# A nanobody against a bacterial DUF3368 domain-containing protein

The binder covers a surface of strands, a proline-rich loop and part of a helix on a bacterial DUF3368 domain-containing protein. Structures and binding effects are all model predictions, and experiments might show otherwise.

Target, possibly one domain of the protein: MIIVSDTGPLAYLVAIDIADCLPQLYGQVFIPPTVLAELRHERSPAAAWASRPPPWLEVAAPRSIPADLSLDPGEREAIALALELGAERLLMDERQGREAAQALGLKVVEHWR

Starting nanobody: QVQLQESGGGLVQAGGSLRLSCAAAGRTDSIRRMGWFRQAPGKEREFVGTMWLGGGSTYYADSVKGRFIISRDNAKNTVYLQMNSLKPEDTAVYYCAARTERVGYIDDYDYWGQGTQVTVSS

In silico complex, binder last:
């Protein structure tokens, strides 16, 4: 199973120290490079974790981004990557991003809980 | 670095099956994923499928999904492409490829084998 995560859900899972469950549940976990950069930002709760990401985390850039997405760059890239990979799930917690992803046919998962 | 050698190609009738192998040598502990590509005469090389060696997840092109299966041995130095329900349009040179870098596009590969011919007769 292949999943893509946006910044928010992954940062949350890292902050509560359960991110390692993702590969056990889903197998292959992807983030776009912009999401990696956001996780590495100095005020991110995941900054230390993202400086030495675990071996199971893949980082891939999408070849193209769907037009007319009025979303943050990380969200746009995460949606585009999920479409390109045919990801079974997209982890995204912001409502505007979730709605855009669902309109494009993606199955979206919010935070655990 | 990494050296790749494909084997198992040949001639097979439509509807038949064939299993390709890709043996990796050198710095094999650095390989993150191994994939298969193919190139028919006069066409561009196209993606067939890939396996991420860390989690064992696979991803396939639509044209082969459900017919081709990527697997590996326990040592993770060899991946296989089981090709079932073969069609004449599957005729091509099949290439094994490996990726060692974390960041890039999903179809980026660093190392390539020499290729093995698969011919599917009608």

Numbering is sequential along each chain, not an antibody scheme. Each mutant is built on the best design so far, the reference, and compared with it. Substitutions are always in the binder.

## CDR3 and its neighbours along the target strand

The predicted effect of S to Y at position 57, R to M at 102 and Y to D at 105 is much weaker binding. In the reference, CDR2's S57 touches target Q28. In CDR3, R102 hydrogen-bonds to the backbone of target P53, P54 and L57, and Y105 lies against target A61, P62 and R63. Methionine cannot make those side-chain bonds, but the mutant has no reliable pose to help separate the causes.

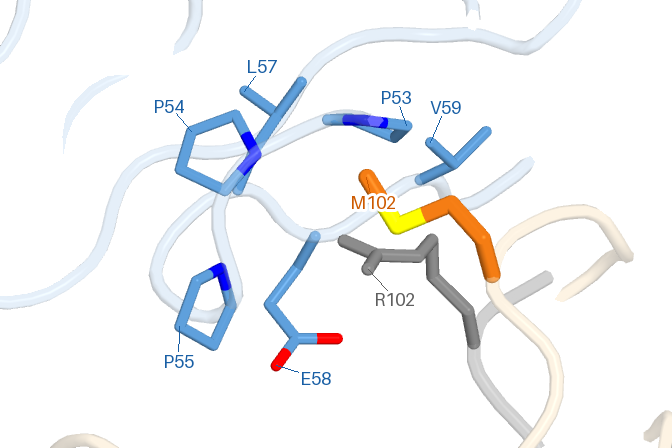
R to M at 102 near target P53, P54 and L57, with the old side chain gray, the new one orange and target residues blue. These views use one predicted model apiece and draw its polar contacts as dashes; some don't hold up in repeat predictions, and the text doesn't count them.

Checked in silico, V to L at 103, G to N at 104 and D to E at 107 look like a large downgrade. Binder V103 rests on target V59, G104 pairs backbone to backbone with V59 and A61, and D107 forms a salt bridge with R63. The mutant's placement is uncertain; larger residues may crowd this close pairing.

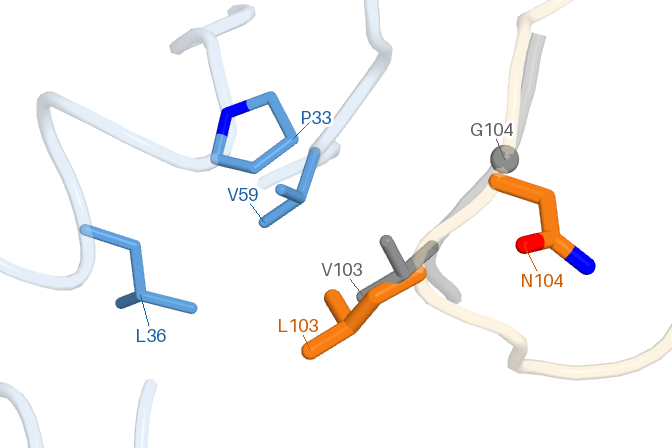
G to N at 104 and V to L at 103, overlaid on the reference pose near target P33, L36 and V59.

After V to L at 103 and Y to R at 105, the binder is predicted to hold on far more loosely. No dependable pose emerges. Leucine may fit poorly against target V59, or arginine may be repelled by target R63.

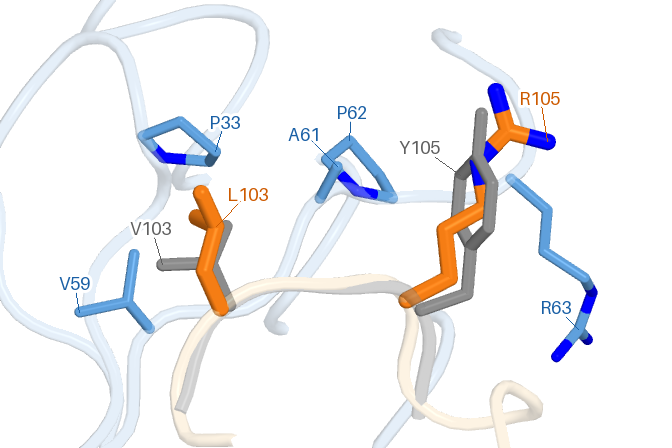
Y to R at 105 and V to L at 103 near target V59, P62 and R63.

The expected effect of R to Y at 32, W to F at 52 and Y to S at 105 is much weaker binding. CDR1's R32 bonds to the backbone of target P55 and L57 and forms a salt bridge with E58, while CDR2's W52 covers target I2, Q28, F30 and E58. Losing both charge and aromatic surface could explain the result, though the new contacts cannot be assigned.

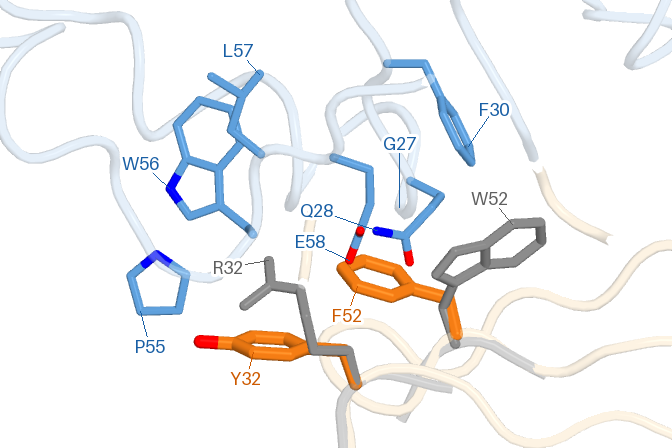
W to F at 52 and R to Y at 32, overlaid on the reference pose near target Q28, F30 and E58.

## CDR2 and the proline-rich loop

Checked in silico, G to S at 55 with Y to F at 105 looks like a wash. Binder G55 only grazes target G27 and Q28, whereas serine hydrogen-bonds to Q28. F105 keeps the tyrosine's contacts, suggesting that the ring matters more than the hydroxyl, and binder V103 picks up target P33. The reference stands.

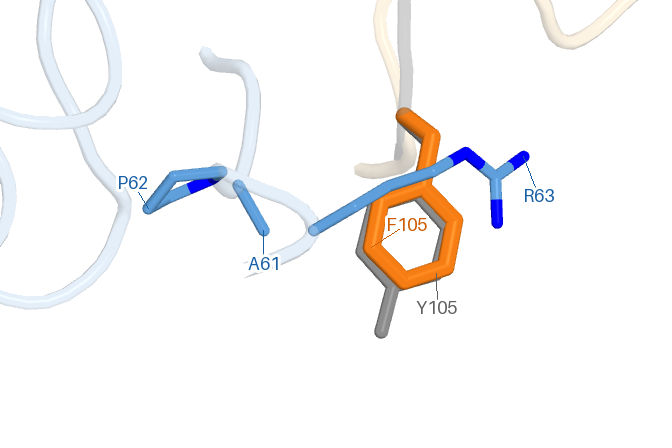
Y to F at 105 beside target A61, P62 and R63.

After G to I at 54, G to S at 55 and S to A at 57, the binder is predicted to hold on more tightly. Where glycine made no lasting contact, I54 lies against target P55 and W56. S55 touches target G27 and hydrogen-bonds to Q28, while A57 stays against Q28 but loses serine's bond to its backbone. The added nonpolar contact is a plausible cause, though no substitution is isolated. All three carry forward into a new reference.

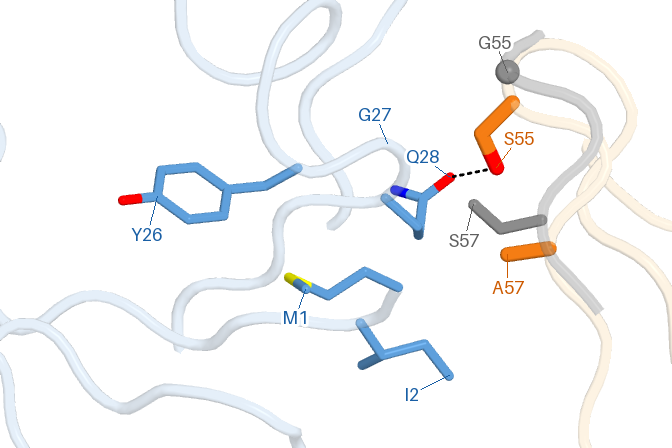
S to A at 57 and G to S at 55 near target G27 and Q28.

The modelled effect of R to L at 32 and R to Y at 102 is much weaker binding. Both arginines donate hydrogen bonds to the backbone of the target's P53–L57 loop. Leucine cannot do this, and tyrosine has only a hydroxyl to offer, which may be why the mutant cannot be placed reliably.

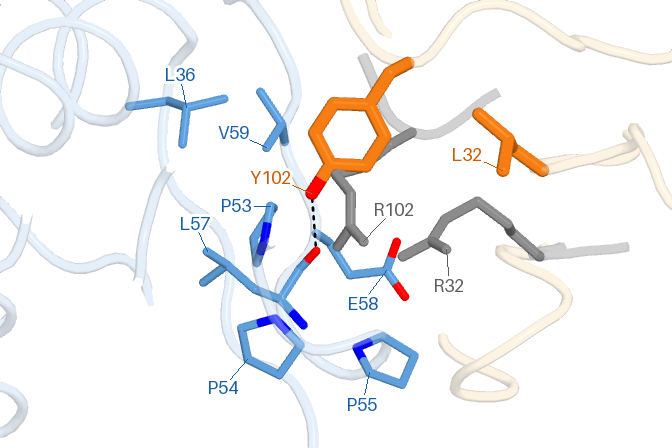
R to Y at 102 and R to L at 32 near target P53, P55, L57 and E58.

Checked in silico, S to D at 55 with V to K at 103 looks like a large downgrade, with no trustworthy pose. Aspartate cannot donate a hydrogen bond to target Q28 as serine can, and lysine brings charge to the nonpolar contact with target V59. Either could be responsible.

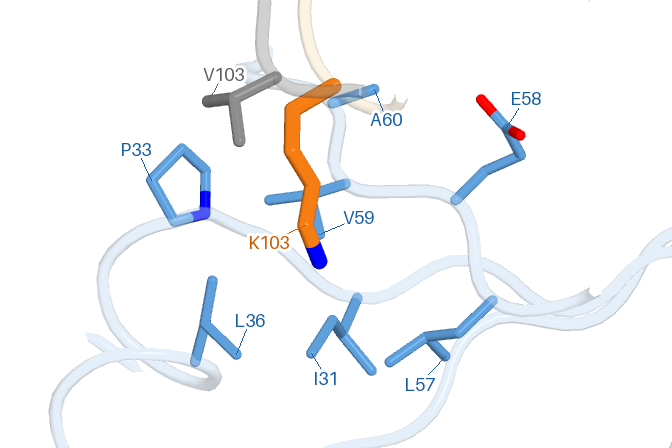
V to K at 103, overlaid on the reference pose near target P33, L36 and V59.

## The helix contact

After Y to F at 59, the binder is predicted to hold on more tightly. This CDR2 tyrosine touches target L85 and hydrogen-bonds to the backbone of E84. Phenylalanine gives up that bond, keeps L85 and adds target I2. A fully nonpolar ring seems to suit these aliphatic neighbours better, and the mutant becomes the reference.

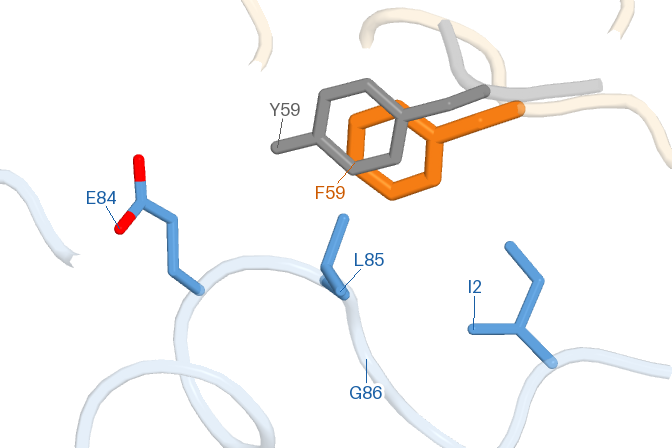
Y to F at 59 near target I2, E84 and L85.

## CDR1 and CDR3 from the proline-rich loop to R63

The predicted effect of R to K at 102 is much weaker binding. Lysine still touches target P53 and bonds to the backbone of P54 and L57. It loses the hydrogen bond to P53, along with the packing and backbone pairing that R102 has with target V59. Positive charge alone appears insufficient: arginine's broad, flat guanidinium group can probably reach carbonyls that lysine's amine cannot bridge.

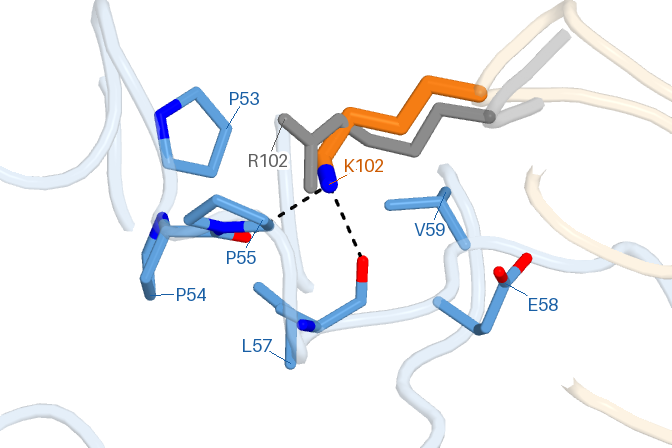
R to K at 102 near target P53, P54, L57 and V59.

Checked in silico, R to Q at 32, Y to R at 105 and D to E at 108 look like a large downgrade. Glutamine cannot form a salt bridge with target E58, position 105 loses its ring, and the acid paired with target R63 grows longer. With the pose unresolved, their shares of the loss are unclear.

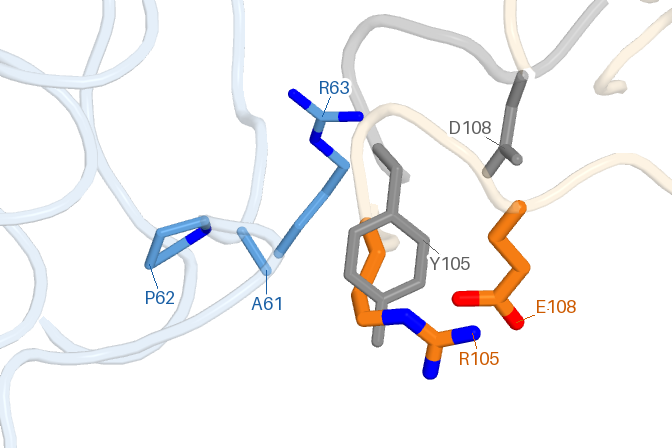
Y to R at 105 and D to E at 108 near target A61, P62 and R63.

After R to Y at 102 alone, the binder is predicted to hold on far more loosely, and no credible pose remains. This substitution could therefore account for the earlier loss when it was paired with leucine at 32. A rigid ring presumably cannot reproduce arginine's bonds to the target loop.

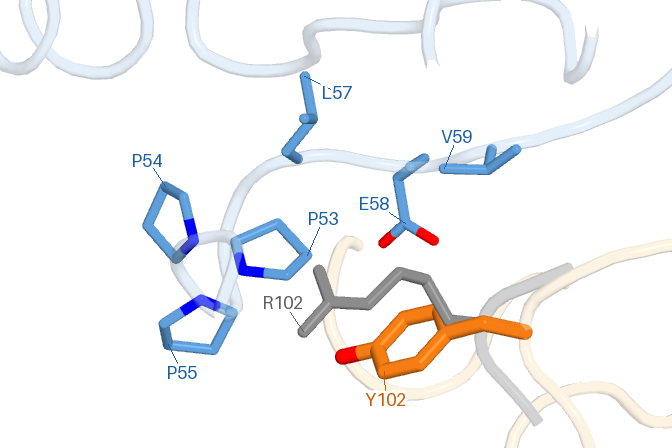
R to Y at 102 near target P53, P54, L57 and V59.

The computed effect of F to Y at 59, G to L at 104 and Y to W at 105 is much weaker binding. The first reverses an earlier gain, and the others add bulk where CDR3 runs closely along target V59 to R63. Crowding is plausible, but the modelled complex is too uncertain to confirm it.

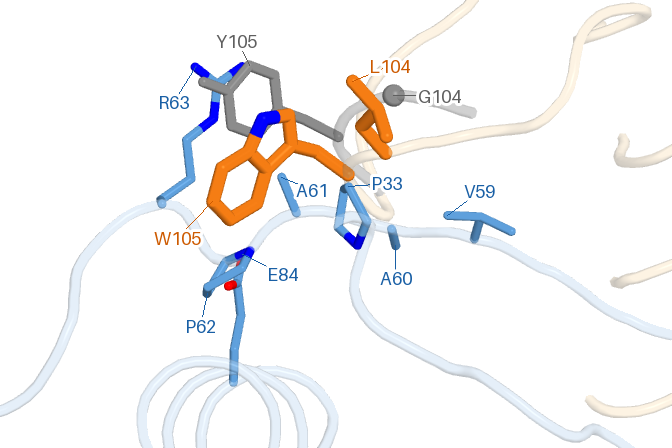
Y to W at 105 and G to L at 104, overlaid on the reference pose near target V59, A61 and R63.

Checked in silico, R to S at 32 looks like a large downgrade. Serine keeps none of the contacts with target P55, L57 and E58. Binder R102 also loses its bond to target P53 and its packing against V59, so R32 may help hold its fellow arginine in place. A new hydrogen bond from binder W52 to target E58 does not compensate.

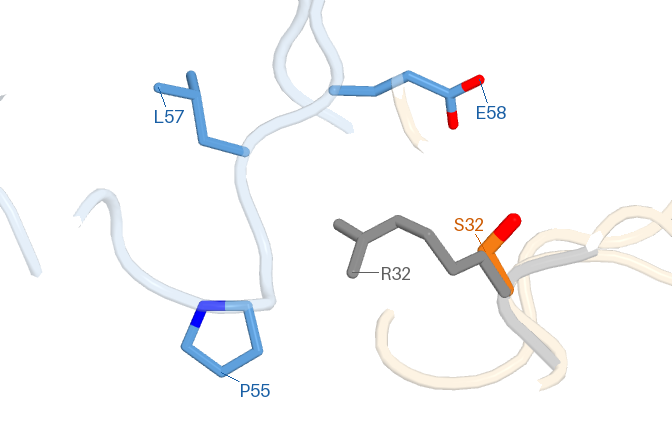
R to S at 32 near target P55, L57 and E58.

After D to E at 108 and Y to F at 109, both in CDR3, the binder is predicted to hold on more tightly. Position 108 loses its salt bridge with target R63, neither residue at 109 touches the target consistently, and binder W52 loses target I2. The contacts do not explain the gain. Both substitutions enter the reference.

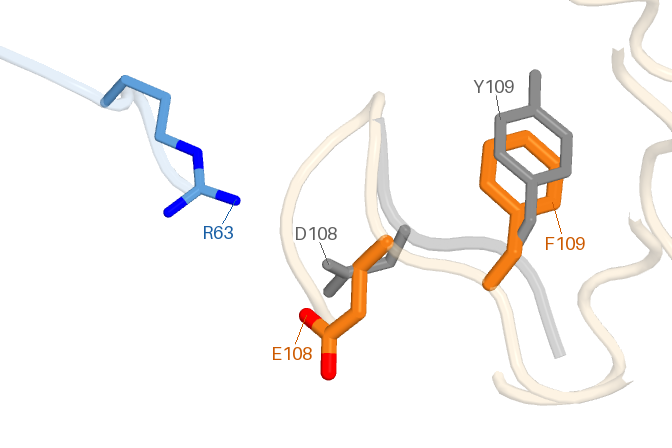
D to E at 108 and Y to F at 109 with target R63.

The expected effect of R to K at 32 and Y to F at 105 is much weaker binding. Lysine makes no persistent target contact, and binder R102 and G104 lose their backbone pairing with target V59. F105 keeps the ring contacts, and binder V103 again gains target P33. Since F105 was tolerated in an earlier mutant, lysine is the likelier cause.

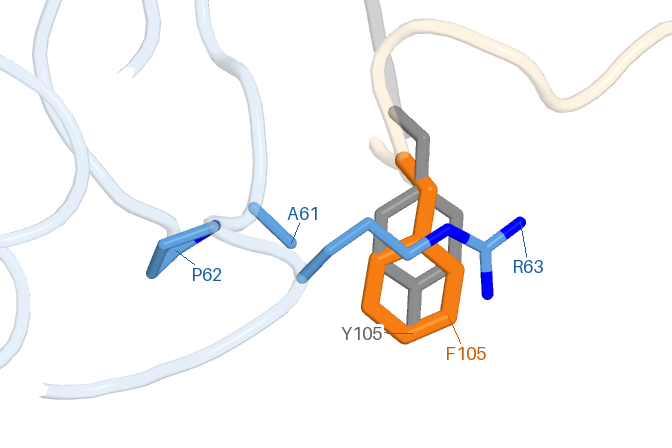
Y to F at 105 against target A61, P62 and R63.

## What the target wants

The best design carries I54, S55, A57, F59, E108 and F109. It has a confidently modelled interface and is predicted to bind far more strongly than the starting nanobody.

Final nanobody: QVQLQESGGGLVQAGGSLRLSCAAAGRTDSIRRMGWFRQAPGKEREFVGTMWLISGATFYADSVKGRFIISRDNAKNTVYLQMNSLKPEDTAVYYCAARTERVGYIDEFDYWGQGTQVTVSS

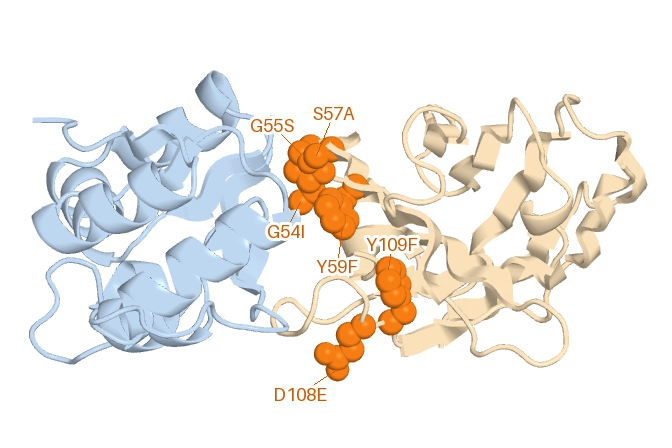
The final complex, with the target pale blue, the binder pale orange and side chains that differ from the start as orange spheres.

Above all, the predictions favor arginine at binder positions 32 and 102, donating hydrogen bonds to the target's P53–L57 backbone, with R32 also pairing with E58. Every mutant replacing either fares much worse, even with lysine.

In CDR3, they favor compact V103 and G104 along target V59 to A61, tyrosine or phenylalanine at 105 against P62 and its neighbours, and D107 opposite R63. Bulk at 103 or 104 and charge at 105 are best avoided, though these were tested only in combinations. The salt bridge from 108 appears dispensable, and I106, never varied, rests on target E84 and L85.

In CDR2, the favored design keeps W52 over target F30, places nonpolar I54 on P55 and W56, and sets small S55 and A57 beside Q28. At 59, facing target L85, the predictions prefer phenylalanine to tyrosine, even at the cost of a hydrogen bond.